The target is ATP phosphoribosyltransferase from Pseudomonadota.

Target sequence: MLARRIQSVQQAQERKYIVFHAPKSALERIAQKLPGAESPTILPLPGSSDKVAVHVVSSERVFWNTLETIQELGASSILVLPIEKMLE

Starting antibody Fv, numbered sequentially along each chain: VH: DVQLQESGPSLVKPSQTLSLTCSVTGDPNRGRLWSWIRKFPGNRLEYMGYVDIDGDTLYNPSLKSRISITRDTSKNQYYLDLNSVTTEDTATYYCANGRLQYWGQGTLVTVSA VL: DIVLTQSPATLSVTPGNSVSLSCRASQSVSDYLHWYQQKSHESPRLLIKAASTRLSGIPSRFSGSGSGTDFTLSINSVETEDFGMYFCQQSLDGVKTFGGGTKLEIK

Predicted structure:
């Protein structure tokens, strides 16, 4: 019980919640650059049929060069958010 | 502050391989894509493809069997090889970053017997 | 392939007048459309990204508009340094494509 609570906090501190916009055609290549990311949430954007919002939890520490890579693959409006708590 | 410079031969014979080097100076860009673009006589631009820091590539399907883009991250250099060239491959060749914001000066390559 | 058609092919203008350059995509590219200027013996220079976002250092007389398939680059009060080629470029696909260009020349 206590070990699970400590592990949950440690996972939240090591992982980030990443939100961005991307073209549908780039999703596979972007996903390859976010290792350990679980199934992303894909949301439609109003007024666009070819661009989506992507929400994903990274399983690894996110570095600036990773963000710059996905930006060059077509990601935009990139937010990296801390996770206060997460339960798997 | 990022600067790109193309180098290589200006004349290549038909059926040979065109080989160019892109040298990048300034802020080293780990995790960035590096692209090759060419401009034909008559002002038509063609995107050829990219290589990224992991060595993953994307090629224009029109060139897929003939093109190879590679890199040497220790030298911050990126390479274009285009096999089996013809006179129709005569163009000015540019390297650029993945978002095509920073470009080299371009190098004219003529394919002629 | 996404084809970008630019019109007109050539625009002749007297400095001080305003012009609009057209780029039409064969299918929607959302806002993944960019504008470049290329002067003689120079590399392309990115002016406008994402249809309407002017890059830092680009004069305010340049503006972009449109989304989907129809895009416009406007130059208000053309100056002598503005003459040259203008290209649109789409980045919706990983394999980018360019328009055929519009030559802006002195009348």
């Amino acid at each position: 019980m206590l070990a699970r609570r400590i592990q949950s906090v440690q996972q939240a501190q090591e992982r980030k919640y990443i939100v961005f916009h991307a073209p549908k055609s780039a999703l596979e290549r972007i996903a390859q650059k976010l290792p350990g990311a679980e199934s992303p949430t894909i949301l439609p954007l109003p007024g666009s049929s070819d661009k989506v919002a992507v929400h994903v939890v990274s399983s690894e520490r996110v570095f600036w060069n990773t963000l710059e890579t996905i930006q060059e693959l077509g990601a935009s409006s990139i937010l990296v958010l801390p996770i206060e708590k997460m339960l798997e | 502050d990022v600067q790109l410079q193309e180098s290589g031969p200006s004349l290549v014979k038909p059926s040979q391989t065109l080989s160019l080097t892109c040298s990048v100076t300034g802020d080293p860009n780990r995790g960035r894509l590096w692209s090759w673009i060419r401009k034909f006589p008559g002002n038509r631009l063609e995107y050829m493809g990219y290589v990224d820091i992991d060595g993953d590539t994307l090629y224009n399907p029109s060139l897929k069997s003939r093109i190879s883009i590679t890199r040497d991250t220790s030298k911050n250099q990126y390479y274009l090889d285009l096999n089996s060239v013809t006179t129709e491959d005569t163009a000015t060749y540019y390297c650029a970053n993945g978002r095509l914001q920073y470009w080299g000066q371009g190098t004219l390559v003529t394919v002629s017997a | 392939d996404i084809v970008l058609t630019q019109s007109p092919a050539t625009l002749s203008v007297t400095p001080g007048n305003s012009v609009s350059l057209s780029c039409r995509a064969s299918q929607s590219v959302s806002d993944y459309l960019h504008w470049y200027q290329q002067k003689s013996h120079e590399s392309p220079r990115l002016l406008i990204k994402a249809a309407s976002t002017r890059l830092s250092g680009i004069p305010s007389r340049f503006s972009g508009s449109g989304s989907g398939t129809d895009f416009t680059l406007s130059i208000n009060s053309v100056e002598t340094e503005d003459f040259g080629m203008y290209f649109c470029q789409q980045s919706l696909d990983g394999v980018k494509t360019f328009g055929g260009g519009t030559k802006l020349e002195i009348k």

All structures and binding effects described here were computed, not measured.

Carrying H:G31I+H:L33T+H:D56S+L:Y32F, the binder was predicted to bind far worse than the starting design (H: and L: mark its heavy and light chains; target residues have no prefix). H:G31 and H:L33 had hydrogen-bonded through their backbones to T69 and E72, H:D56 had formed a salt bridge with K33, and L:Y32 had rested against P23 and K51 while hydrogen-bonding to the G74 backbone. The variant could not be placed reliably, and no single change could be blamed.

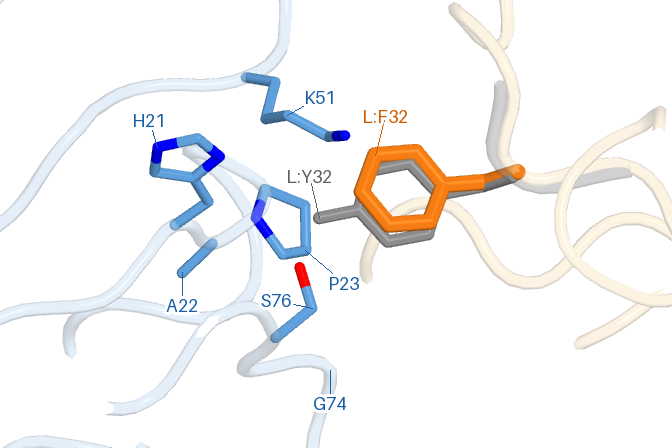
L:Y32F overlaid on the earlier pose near P23, K51 and G74, with the old side chain gray, the new one orange and target residues blue. Here and below, any dashes link polar atoms that lie close in one sampled model; the discussion ignores those that don't recur across predictions.

Benchmarked against the starting design, the L:S28Y variant ranked far lower for predicted binding. This CDR-L1 serine had hydrogen-bonded to D50, in a target loop. A tyrosine ring may have been too large to preserve that bond, though the modelled complex was too uncertain to tell.

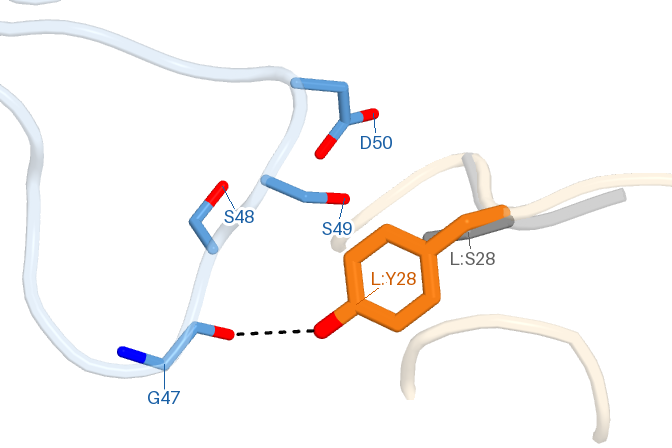
L:S28Y beside target residues G47, S48, S49 and D50.

The H:D56F+L:L92F variant was dropped, with weaker predicted binding. In CDR-H2, H:F56 lay against K33 but could not replace the aspartate's salt bridge. In CDR-L3, L:F92 met P23, whereas the leucine had made a backbone hydrogen bond to S25. H:R32 and H:L33 also lost their bonds to E72, which a new salt bridge from L:K96 to E72 apparently did not offset.

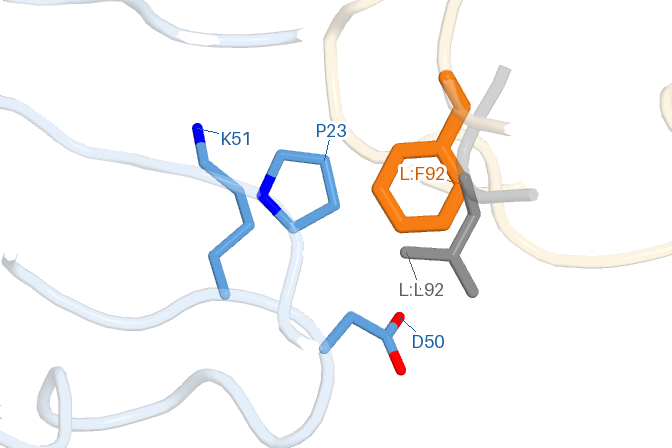
L:L92F with target residues P23, D50 and K51.

For H:G31L+L:S28Y, the computed binding verdict was unfavorable. H:L31 lost the glycine's hydrogen bonds to T69, and neighboring H:R32 switched its salt bridge from E72 to E68. L:Y28 gave up the bond to D50, reaching S48 and the G47 backbone instead. The contacts did not explain why this pair fared less badly than L:S28Y alone.

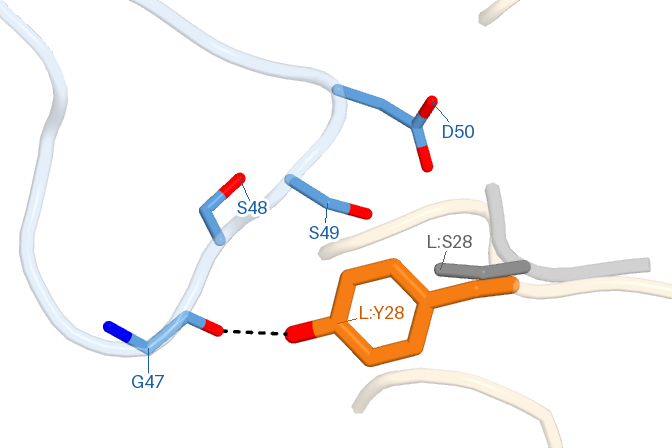
L:S28Y alongside the target stretch from G47 to D50.

Introducing L:D93P lowered the binder's predicted affinity. The CDR-L3 aspartate had only grazed S25, while the proline nestled against P23 and A26. Across the interface, however, H:G31 lost its hydrogen bonds to T69. Proline restricts the backbone, so it may have shifted how the whole Fv sat on the target.

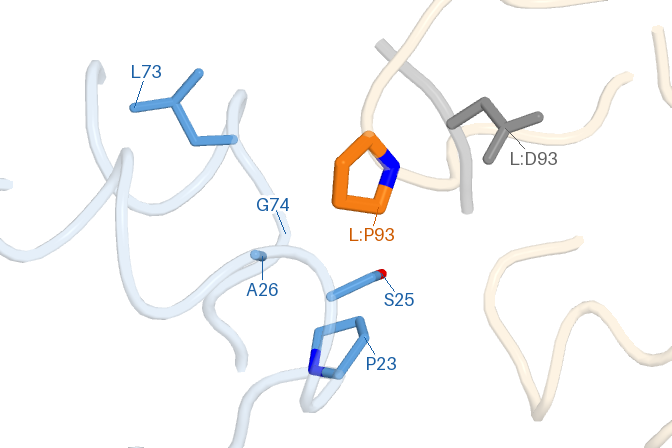
L:D93P near P23, S25 and A26, with the old binder overlaid on the new pose.

L:S30W brought a steep decline in predicted affinity. This CDR-L1 serine had sat at the edge of the interface, just brushing S48 and K51. No dependable pose emerged with tryptophan, suggesting that a lightly engaged position need not have room for a large ring.

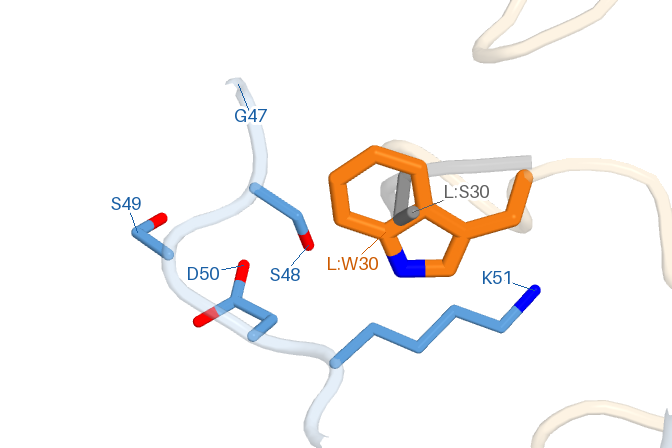
L:S30W beside the target stretch from G47 to K51.

With H:R99L, the binder was predicted to bind better than the starting design. The CDR-H3 arginine had lain along Q71 and E72 and hydrogen-bonded to Q71. Leucine kept the packing without that bond, while H:N97 gained a hydrogen bond to E72 and H:N29 reached E68. Although L:Y32 lost its bond to G74, the shorter side chain may have let the heavy chain settle against this helix. This became the best design so far.

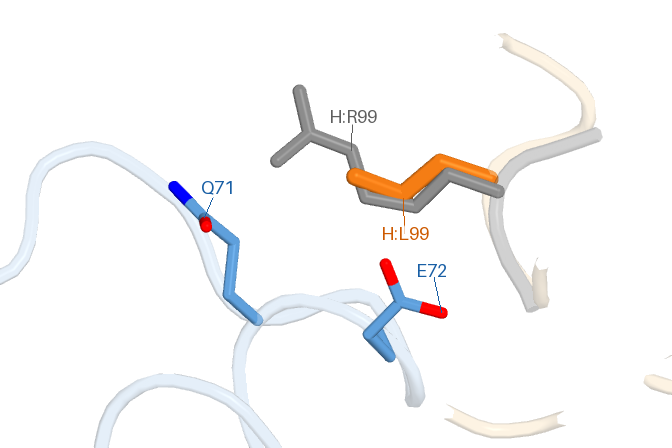
H:R99L with target residues Q71 and E72.

Set against that design, the H:N29Y+H:L33M+H:D56N+H:T57M variant ranked far lower for predicted binding. H:N29 had touched E68, H:L33 had engaged E72 and L73, and H:D56 had paired with K33; H:T57 had no lasting contact. Losing the charge opposite K33 or disturbing the fit at L73 could have contributed, but no credible pose was available to check.

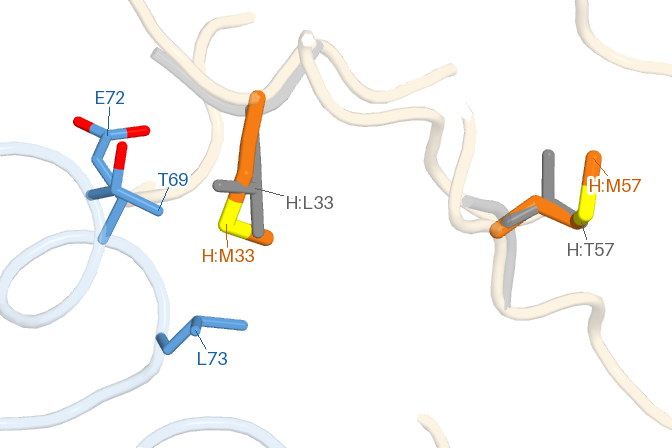
H:L33M and H:T57M overlaid on the earlier pose, with T69, E72 and L73.

The H:G98D variant was discarded, as its modelled binding was much worse. The CDR-H3 glycine had hydrogen-bonded to E72 through its backbone. Aspartate added bulk and a negative charge near that glutamate, so crowding and repulsion were both plausible, although the variant's placement was unresolved.

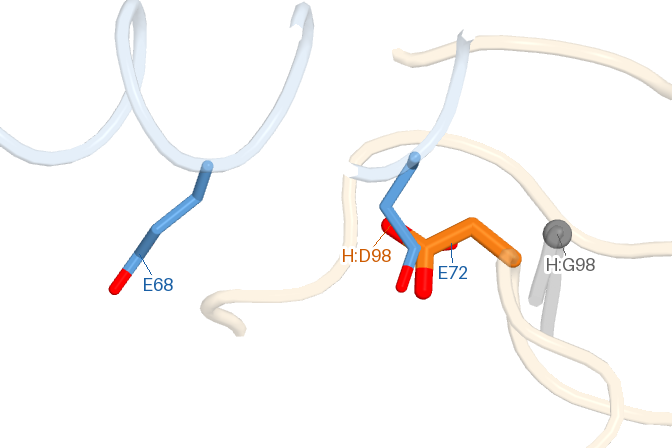
H:G98D overlaid on the earlier pose near E68 and E72.

Looking at H:L99Y+L:D93S, the predicted effect on binding was unfavorable. H:Y99 touched Q71 but lost the leucine's contact with E72, while L:S93 skimmed S25 as the aspartate had. L:Y32 recovered its bond to G74, but H:R32 lost its salt bridge to E72 and H:N97 its hydrogen bond. A looser hold on that glutamate may have been the cost.

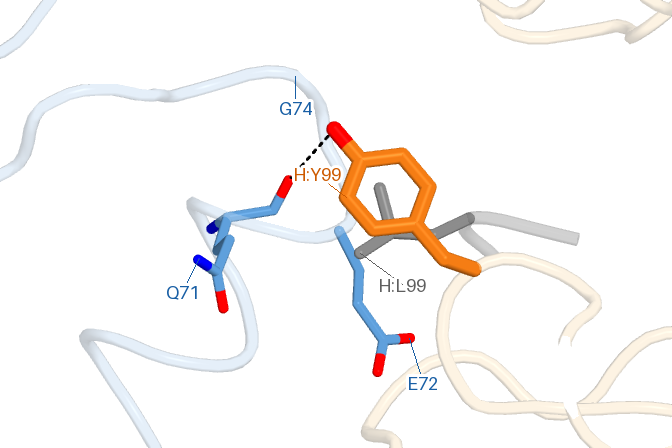
H:L99Y with target residues Q71, E72 and G74.

Introducing H:L99R+L:S30T+L:D31N+L:Y32F sharply lowered predicted affinity, leaving no trustworthy pose. The first change undid the earlier gain. In CDR-L1, L:S30 had hydrogen-bonded to S48, L:D31 had formed a salt bridge with K51, and L:Y32 had leaned on P23 and K51. The variant removed both the aspartate's charge and the tyrosine's hydroxyl, but their effects could not be separated from the rest.

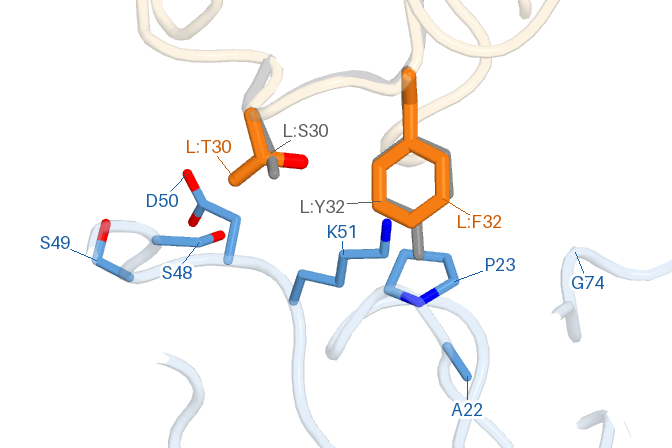
L:Y32F and L:S30T overlaid on the earlier pose near P23, S48, K51 and G74.

For H:L99Y+L:L92F, computed affinity declined from the best design so far. H:Y99 lay along Q71 and E72 and added a hydrogen bond to Q71. L:F92 kept the leucine's contact with D50 and reached P23, but lost the backbone bond to S25. Meanwhile, H:R32 moved its salt bridge from E72 to E68 and H:G31 lost a bond to T69, so the gains may not have covered the losses.

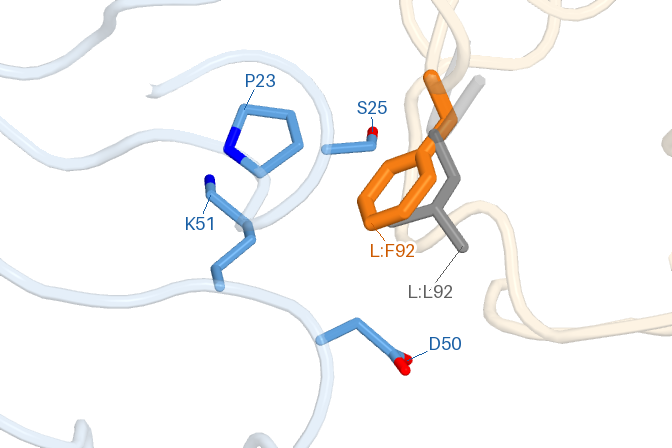
L:L92F with target residues P23, S25, D50 and K51.

Carrying L:L92F+L:G94L, the binder was expected to bind better than the best design so far. L:F92 traded the S25 bond for a broader footprint over P23, D50 and K51. Where glycine had made no stable contact, L:L94 fitted against A26, L73 and R29, whose long side chain offers some nonpolar surface. H:Y50 also reached L73, and H:T57 and H:L58 engaged R29, although H:N97 let go of E72. Covering this patch was a plausible source of the gain, but neither change was tested alone. Both were carried forward.

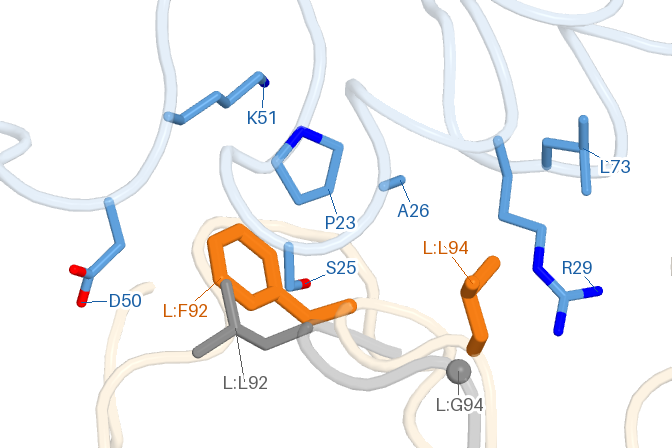
L:L92F and L:G94L with P23, A26, R29, D50, K51 and L73.

Compared with this new best, the L:D93S variant ranked about equally for predicted binding. Serine, like aspartate, only grazed S25, and H:R32 gained a backbone hydrogen bond to E72 without evident benefit. The charge at this peripheral position seemed to matter little, and the change was not kept.

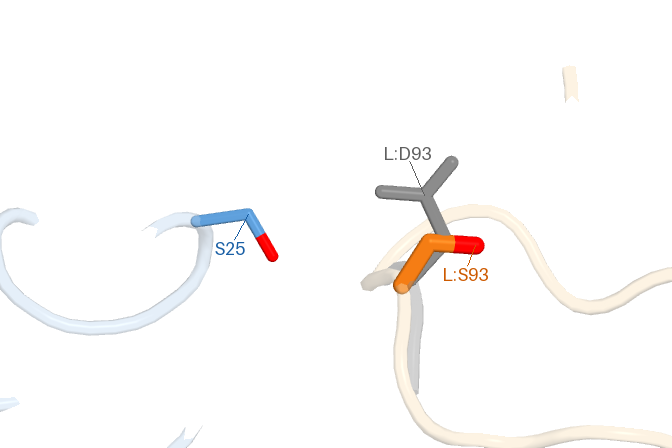
L:D93S beside target residue S25.

The H:G31Y+H:I53D+H:L99Y+L:D93S variant was kept as the new best, with stronger predicted binding. H:Y99 added contact and a hydrogen bond with Q71, where leucine had been touching only E72. H:Y31 gave up the glycine's bonds to T69 and merely brushed E72, and H:D53 lost the isoleucine's faint contact with N65. L:S93 stayed marginal, while H:R32 and L:F92 gained backbone bonds to E72 and S25. No one change could take the credit: H:L99Y+L:D93S had fared worse in an earlier design, so the surrounding residues evidently mattered.

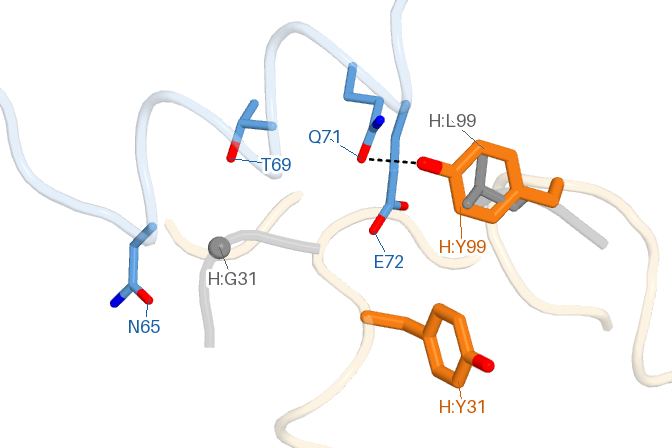
H:L99Y and H:G31Y with target residues N65, T69, Q71 and E72.

For H:Y99R, the modelled binding verdict was unfavorable. Arginine made the same kinds of contact with Q71 and E72 as tyrosine, and CDR-L1 gained polar bonds to K51 and S76, but H:R32 lost its packing against E68 and E72. As with H:R99L, the comparison went against arginine, suggesting that an uncharged, more hydrophobic side chain suited this spot.

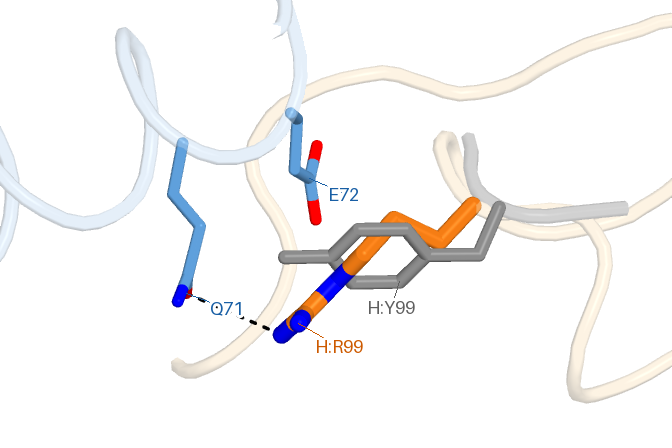
H:Y99R with target residues Q71 and E72.

Introducing H:L33Y greatly lowered predicted affinity. The CDR-H1 leucine had fitted against E72 and L73, with its backbone hydrogen-bonded to E72. The larger, rigid ring may have pushed that backbone away from the helix, though the variant yielded no reliable complex to confirm it.

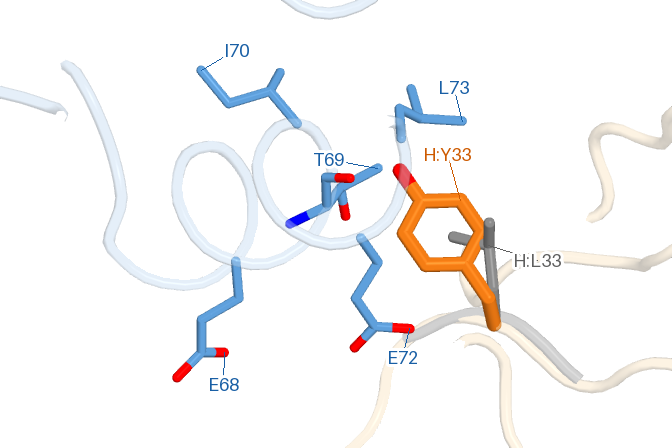
H:L33Y overlaid on the earlier pose near T69, E72 and L73.

The best design overall carried H:G31Y+H:I53D+H:R99Y+L:L92F+L:D93S+L:G94L relative to the start. It was predicted to bind far better than the starting design, with a confidently modelled interface.

Final design: VH: DVQLQESGPSLVKPSQTLSLTCSVTGDPNRYRLWSWIRKFPGNRLEYMGYVDDDGDTLYNPSLKSRISITRDTSKNQYYLDLNSVTTEDTATYYCANGYLQYWGQGTLVTVSA VL: DIVLTQSPATLSVTPGNSVSLSCRASQSVSDYLHWYQQKSHESPRLLIKAASTRLSGIPSRFSGSGSGTDFTLSINSVETEDFGMYFCQQSFSLVKTFGGGTKLEIK

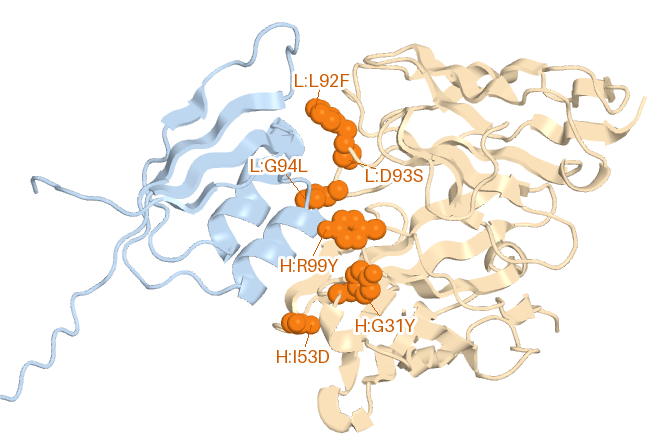
The whole final complex, with the target pale blue, the binder pale orange and side chains that differ from the start as orange spheres.

Overall, the predictions favored a close fit along the target helix from N65 to L73. H:R32 supplied a long, positive side chain that paired with E68 in the final design, and both it and H:L33 bonded to E72 through their backbones. Leucine at H:33 and glycine at H:98 were best left alone. At H:99, leucine and tyrosine each beat arginine, although tyrosine's merit over leucine depended on context.

On the target's other contacted helix, the predictions favored keeping the acidic H:D52, H:D54 and H:D56 around K33, with H:Y50, H:T57 and H:L58 engaging R29. From the light chain, they favored hydrophobic cover by L:L94 over A26, R29 and L73, together with the aromatic L:F92 over P23, D50 and K51. L:Y32 contributed a ring against P23 and K51 and a hydrogen bond to the G74 backbone.

The changes to avoid, by these predictions, were large rings at L:28, L:30 and H:33, an acid at H:98 beside E72, and proline at L:93, where aspartate and serine were both tolerated. Every variant that removed the charge of H:D56 or the hydroxyl of L:Y32 also fared worse, though always in the company of other changes.